Side-chain replacements in a minibinder against a bacterial transglutaminase domain

The target was a transglutaminase domain-containing protein from Gammaproteobacteria, possibly a single domain of a longer chain.

Target sequence: MSVWHDALENGLLPLEETGLYCDGMTYVISHLLRKADIPHRCYMGYVKDEKRGDLVAPHCWVEPEGDGDWIVDLRLRTWLGDDDEVPHAVFQLAGWSRFTYRG

Starting binder, 91 residues: SLKGKLMTLLYAIVYYEDKESLEKIYKEVEKILDELTKDDRFSKEELEKFRIKLKEKIENVEKGKDFAKDAFEFSMAVIAFIGFVLKIINN

Predicted starting complex, target first:
Amino acid sequence: MSVWHDALENGLLPLEETGLYCDGMTYVISHLLRKADIPHRCYMGYVKDEKRGDLVAPHCWVEPEGDGDWIVDLRLRTWLGDDDEVPHAVFQLAGWSRFTYRG
Amino acid sequence: SLKGKLMTLLYAIVYYEDKESLEKIYKEVEKILDELTKDDRFSKEELEKFRIKLKEKIENVEKGKDFAKDAFEFSMAVIAFIGFVLKIINN
């Protein structure tokens, strides 16, 4: 994880205490990224756990633009479990081949 | 309630981008900090760290040298404070 993405993760993690669902979380994160002039896209779609066959839909997340296939998602573990095998916060999707994000 | 005040601050910091609104948000944060200083669930030392940091960030916004950067940094400091308080009261 790069220094920039680690800083982003550390700044956003406090939001997990808020009780926001993925849509409200995406809204808040997108506004913060706009304040920082960080280009990004917001997605609504689904996440599939290819190992278990589980589907999380509807689901919302944020993808900062740039190299590395980065995802910001603080709410996947709400549905799939608080488990270190489930991605969380700021991560590169390429490192998580078990999961498919479709938006 | 305290939780309601914190969520209102979160949405205010998300919605408002102008200097005057951020100064108003800072004043609300100061009021909350004063209340929490009287609450034994919270370390006075930790609260003072937040007070110093938030004052520094709002002062940078007021100076106006780089509003976008300074507003973002203030906003992130407020969010860190909100998360800190929520973590304690949710326990």

The site was mostly helical, running over the target's Gly11 to Thr18 and Tyr27 to Ala36, with Leu20, Asp37 and Ile38 in adjoining loops. The binder faced it mainly with helices 1 and 4. Every structure, and every verdict on binding, came from computation rather than measurement. Each round modified the parent, meaning the best design up to that point.

Round 1. L86N replaced a helix 4 leucine that lay against the target's Glu17 and Thr18. Predicted affinity fell sharply, and no reliable bound arrangement emerged. The polar amide was probably a poor substitute for leucine against the carbon-rich parts of those residues.

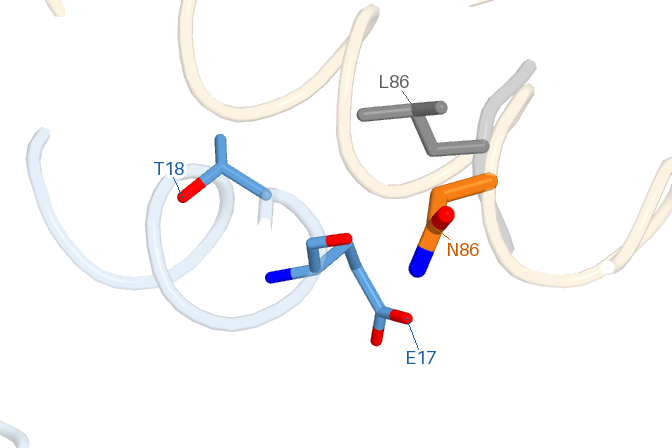
L86N overlaid on the parent's pose by target Glu17 and Thr18, with the old side chain gray, the new one orange and target residues blue. Each close-up shows one of several predicted models, with close polar atoms joined by dashes; the text counts only contacts that most of the models share.

Round 2. M7Y/S75G changed Met7 in helix 1, which touched the target's Thr18 and Leu20, and Ser75 in helix 4, which hydrogen-bonded to its Lys35. This form was predicted to grip less tightly. Tyr7 kept Thr18 and bonded to the target's Gly19 backbone but left Leu20, while Gly75 made no lasting contact. Lost packing or glycine's weak helix preference could have been responsible.

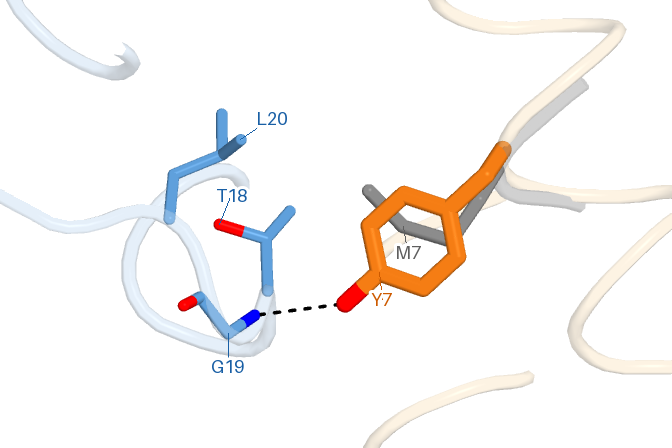
M7Y with target Thr18, Gly19 and Leu20.

Round 3. A80W enlarged a helix 4 alanine that only grazed the target's Pro14. Modelled binding was weaker. Tryptophan rested on the target's Asn10 and Pro14, so the added contact did not explain the decline.

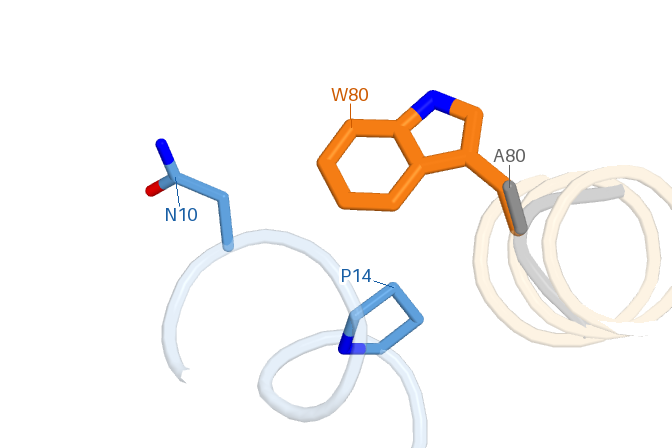
A80W with target Asn10 and Pro14.

Round 4. M7V changed only the methionine lying on the target's Thr18 and Leu20. Computed affinity was reduced. Valine held no persistent contact, presumably because it was too short to span the gap.

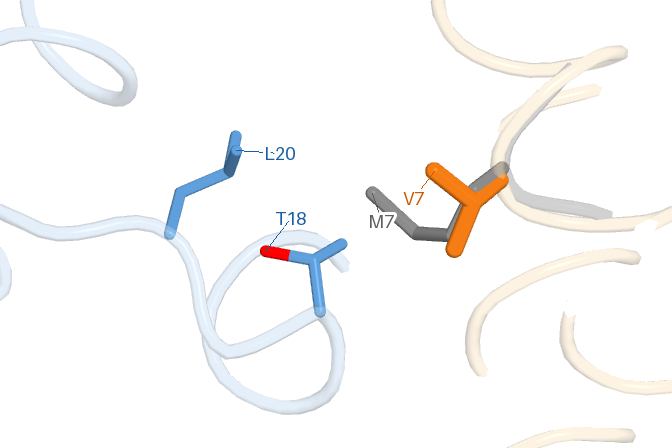
M7V with target Thr18 and Leu20.

Round 5. I79F replaced the helix 4 isoleucine nestled against the target's Leu15 and Leu32. The variant was predicted to hold on far less tightly and had no dependable placement. Both side chains are hydrophobic, which suggested that the rigid ring was the wrong size or shape for this space.

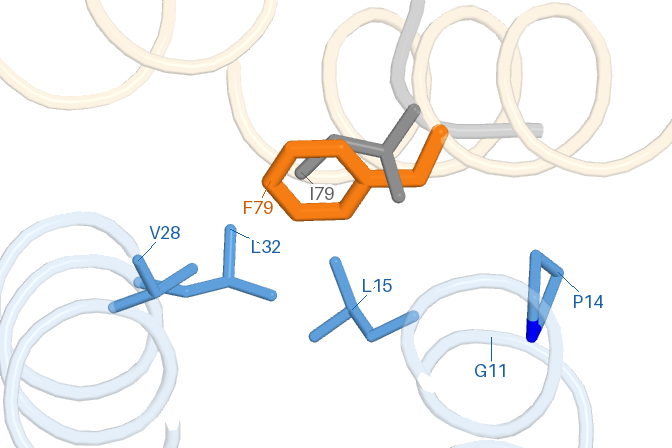
I79F with target Gly11, Pro14, Leu15, Val28 and Leu32.

Round 6. F72R exchanged the helix 4 phenylalanine that covered the target's Lys35 and Ala36. Predicted binding was much weaker, with no convincing complex. Arginine removed a flat nonpolar face and brought positive charge near the target's lysine, and either may have hurt.

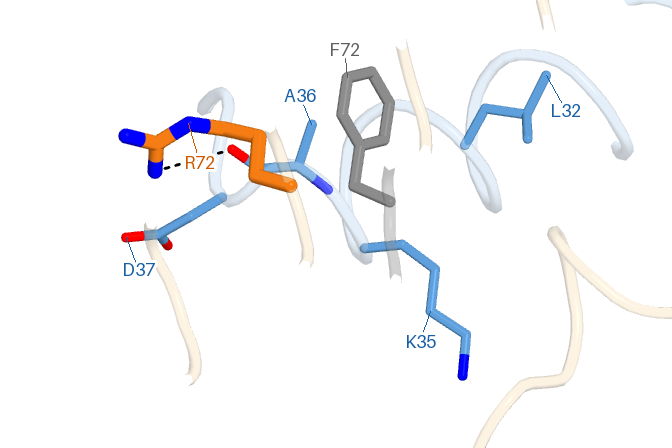
F72R with target Leu32, Lys35, Ala36 and Asp37.

Round 7. F72Q put a neutral amide in place of the same ring on the target's Lys35 and Ala36. Expected affinity dropped steeply, and the binder's position was again uncertain. Charge repulsion therefore could not be the whole explanation, and loss of the ring looked the likelier common cause.

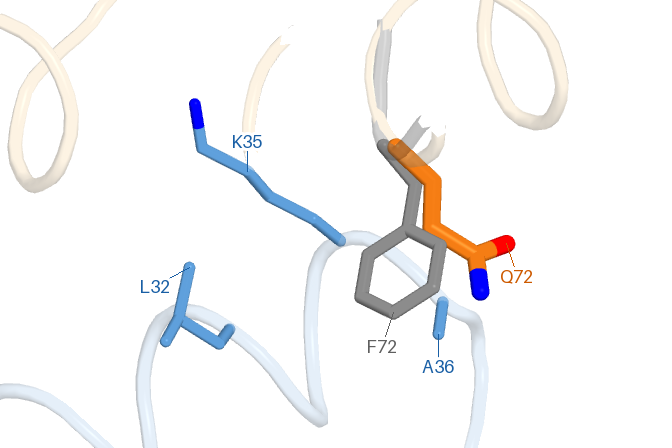
F72Q overlaid on the parent's pose, with target Leu32, Lys35 and Ala36.

Round 8. A68K lengthened a helix 4 alanine that just brushed the target's Lys35. This form gripped more tightly in the prediction and became the parent. Lys68 lay against the target's Asp37 and formed a salt bridge with it, apparently extending the interface to an acidic loop residue that alanine could not reach.

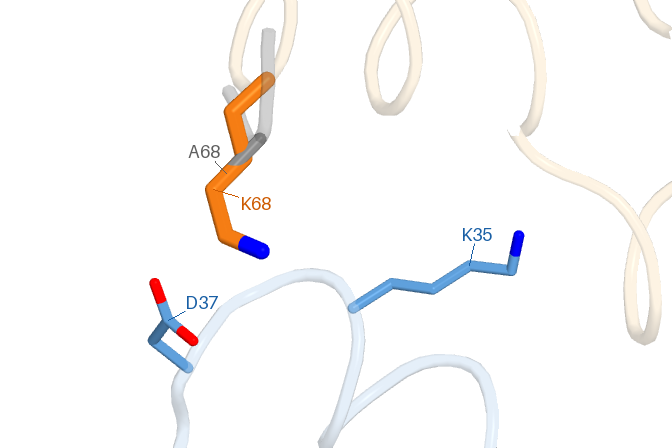
A68K with target Lys35 and Asp37.

Round 9. K68R/K87Q altered the lysine paired with the target's Asp37 and another helix 4 lysine that leaned on its Glu17. Computed binding was weaker, so both lysines stayed. Arg68 kept the salt bridge and bonded to the target's Arg34 backbone, though it no longer packed against Asp37. Gln87 still touched Glu17, without a complementary charge. Either difference might have accounted for the loss.

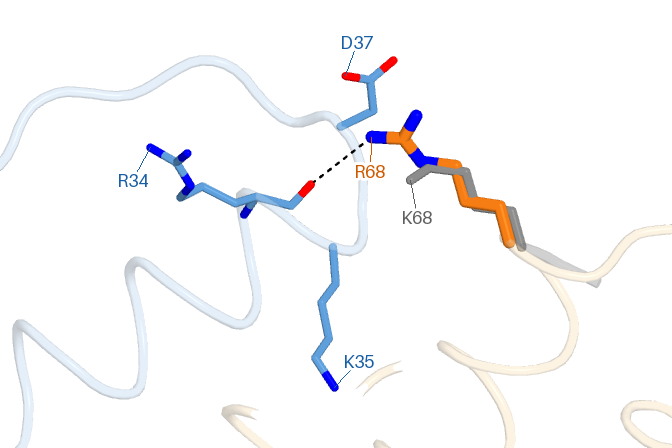
K68R with target Arg34, Lys35 and Asp37.

Round 10. E17A shortened the binder's own Glu17, a loop residue resting on the target's Lys35. Predicted affinity was essentially unchanged, and the replacement was not kept. Alanine hardly reached the lysine, implying that the glutamate's contact had contributed little.

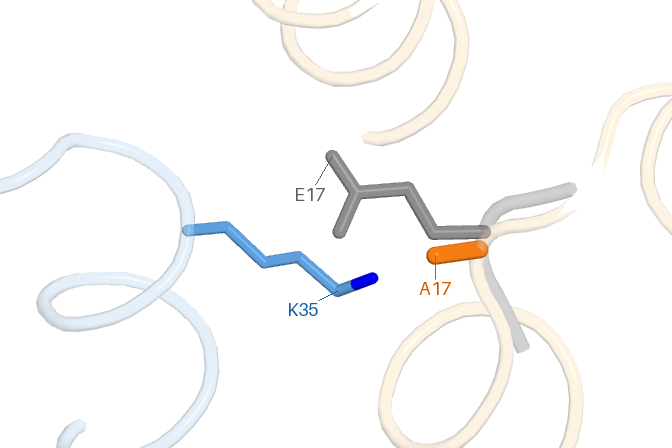
Binder E17A with target Lys35.

Round 11. F72K replaced the phenylalanine that, in this parent, sat on the target's Ala36. The variant's modelled grip was far looser, and no trustworthy docking resulted. Lysine's flexible, charged chain seemed no better a stand-in for the ring than arginine or glutamine.

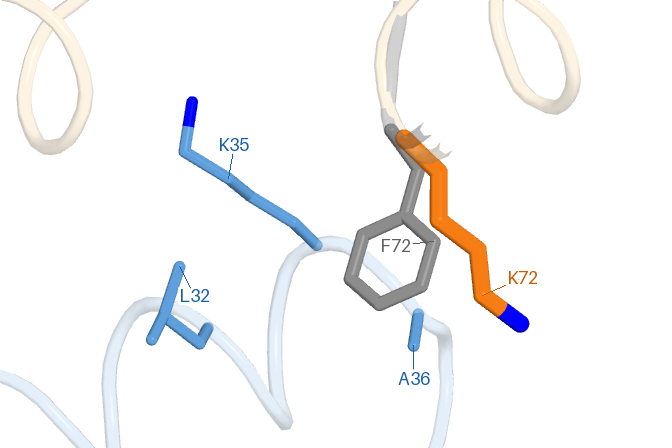
F72K overlaid on the parent's pose, with target Leu32, Lys35 and Ala36.

Round 12. K68V/M76L changed the lysine bridged to the target's Asp37 and a helix 4 methionine touching its Gly11. Predicted binding was stronger, and both replacements passed into the new parent. Val68 settled on the target's Ala36, Leu76 stayed on Gly11, and the binder's Phe72 picked up the target's Ile38. Compact nonpolar packing may have outweighed the lost salt bridge, though neither replacement was tested alone.

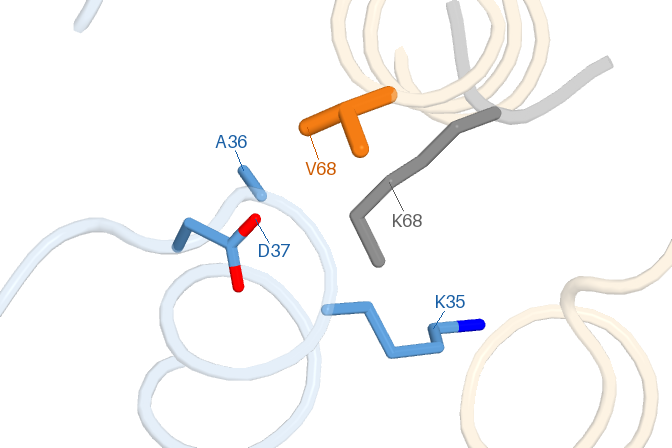
K68V with target Lys35, Ala36 and Asp37.

Round 13. Y15L replaced a helix 1 tyrosine that packed against and hydrogen-bonded to the target's Tyr27. Computed affinity improved, making this the parent. The new leucine lay on the target's His31 instead, while the binder's Val14 lost a backbone bond to Lys35 and its Phe72 left Ile38. A smaller side chain may have let the helix seat better, but the contacts alone did not show why.

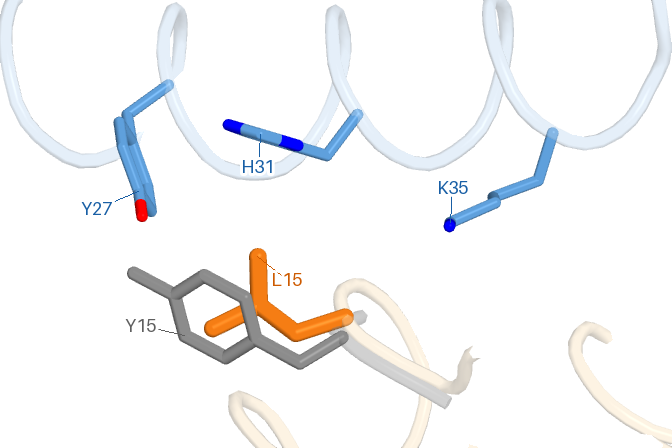
Binder Y15L with target Tyr27, His31 and Lys35.

Round 14. L10D/N90Q changed a helix 1 leucine packed against the target's Leu15 and Val28, and a helix 4 asparagine bonded to its Glu17 backbone. This form was expected to grip much less tightly and had no credible bound position. Burying aspartate among nonpolar groups was a plausible cause, although Gln90 could have contributed.

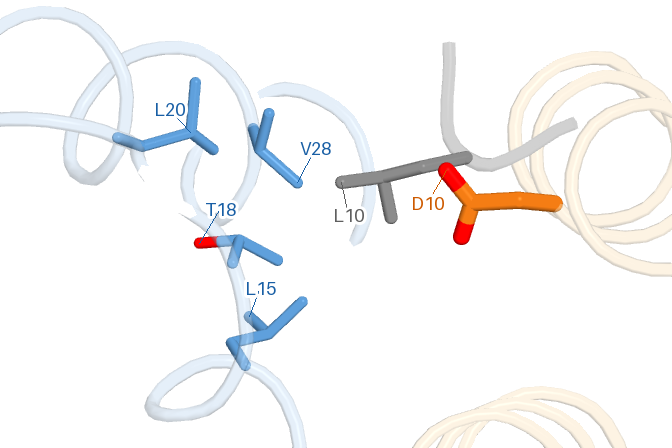
L10D with target Leu15, Thr18, Leu20 and Val28.

Round 15. L10M/L15I replaced two binder leucines, the first on the target's Leu15 and Val28 and the second on its His31. Modelled binding was far weaker. Met10 retained only Val28, and Ile15 merely skimmed the target's Tyr27. The binder's Ile13 and Ser75 gained hydrogen bonds to Lys35, while its Tyr16 stopped packing there. Hydrophobicity was conserved, so altered shape at one or both positions was the likely problem.

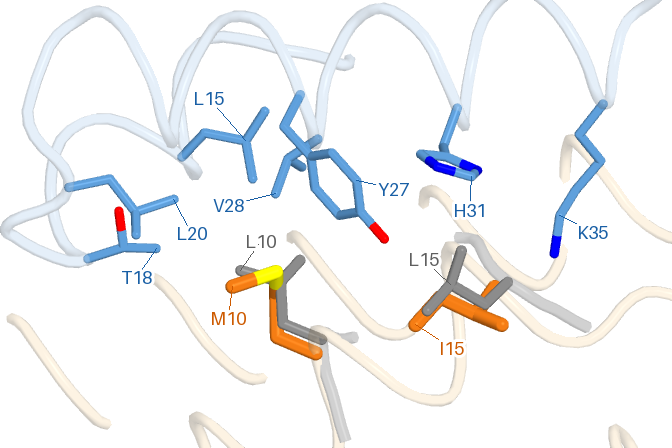
Binder L10M/L15I with target Leu15, Thr18, Leu20, Tyr27, Val28, His31 and Lys35.

Round 16. L10N changed just the leucine against the target's Leu15 and Val28. Predicted affinity was greatly reduced, with no well-defined complex. Asparagine is close to leucine in size and uncharged, so polarity alone appeared enough to disrupt this patch.

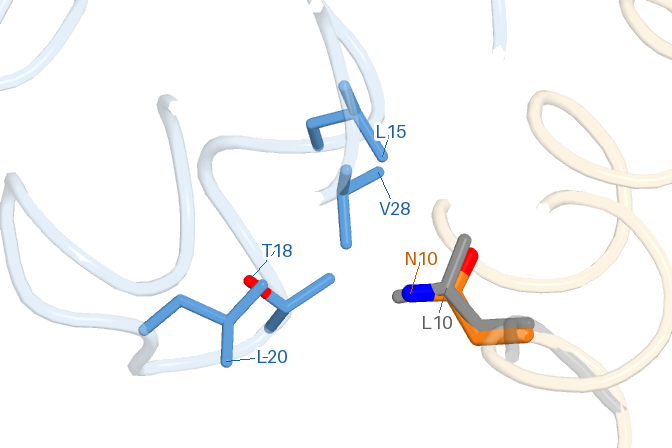
L10N overlaid on the parent's pose, with target Leu15, Thr18, Leu20 and Val28.

Round 17. L15N made the same exchange at the binder leucine lying on the target's His31. This form gripped about as tightly by computation, and the parent kept leucine. Asn15 hydrogen-bonded to the target's Tyr27 and His31, and the binder's Val14 gained contact with Leu32. Unlike position 10, this position had polar partners, which probably compensated for the lost packing.

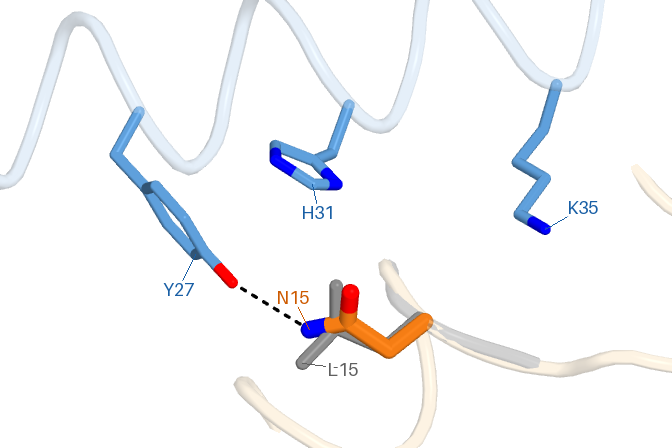
Binder L15N with target Tyr27, His31 and Lys35.

Round 18. L10A/I79A trimmed two side chains that shared the target's Leu15, with Leu10 also touching Val28 and Ile79 touching Leu32. Expected binding was much weaker, and the binder could not be placed with confidence. The alanines probably left a hollow over the hydrophobic center of the site, though their separate effects were unresolved.

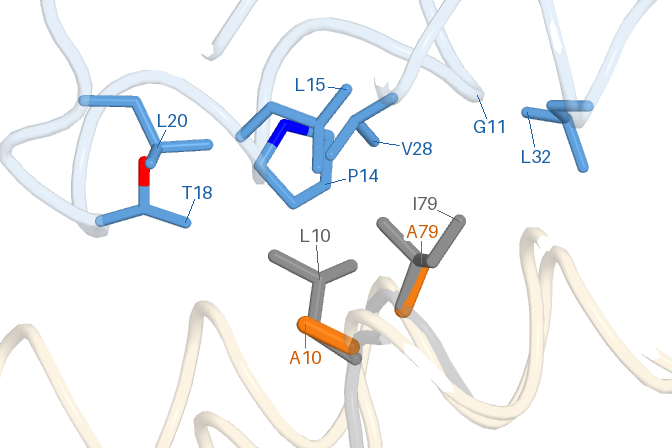
L10A/I79A overlaid on the parent's pose, with target Gly11, Pro14, Leu15, Thr18, Leu20, Val28 and Leu32.

Round 19. F72I replaced the ring now resting on the target's Leu32 and Ala36. Computed affinity was sharply reduced. Ile72 touched Lys35 and Ala36 but not Leu32. The binder's Leu10 also lost the target's Leu15, Val68 lost Ala36, and Asn90 lost its backbone bond. Hydrophobicity evidently was not sufficient, and the ring's breadth may have helped seat the whole binder.

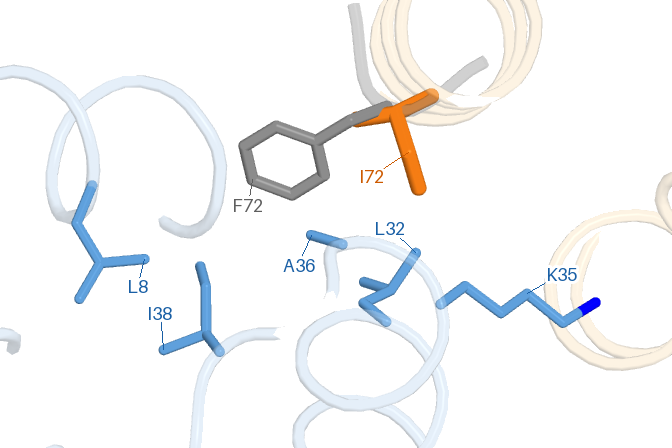
F72I with target Leu8, Leu32, Lys35, Ala36 and Ile38.

The best design came from round 13 and carried Y15L/A68V/M76L relative to the start. It was predicted to bind far better than the starting design, with a confidently modelled interface.

Final binder: SLKGKLMTLLYAIVLYEDKESLEKIYKEVEKILDELTKDDRFSKEELEKFRIKLKEKIENVEKGKDFVKDAFEFSLAVIAFIGFVLKIINN

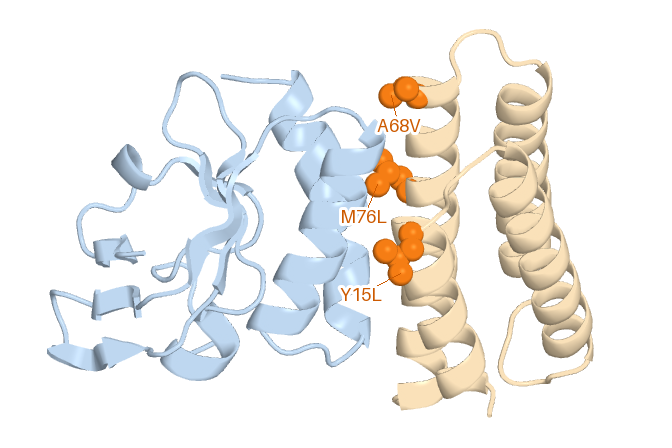
The final complex, with the target pale blue, the binder pale orange and side chains that differ from the start as orange spheres.

For this target, the predictions favored closely fitted nonpolar side chains over its Leu15, Val28, Leu32 and Ala36. On the binder, that meant leucine at 10, isoleucine at 79 and phenylalanine at 72. Leucine at 86 and a long methionine at 7 covered the neighboring surface around the target's Thr18. The binder's Tyr11, Val14 and Tyr16 also made contact but were never varied.

The edges allowed more choice. Binder position 15 did better with leucine than tyrosine and accepted asparagine about equally. Position 68 gained from lysine reaching the target's Asp37, and the design gained further with valine on Ala36 accompanied by leucine at 76. The binder's Glu17 appeared dispensable.

The predictions argued against polar residues at binder positions 10, 72 and 86, and against shortening 7 or trimming 10 and 79 together. They also disfavored extra bulk at 79 or 80 and isoleucine at 72, so a side chain had to match the shape of its space as well as its chemistry.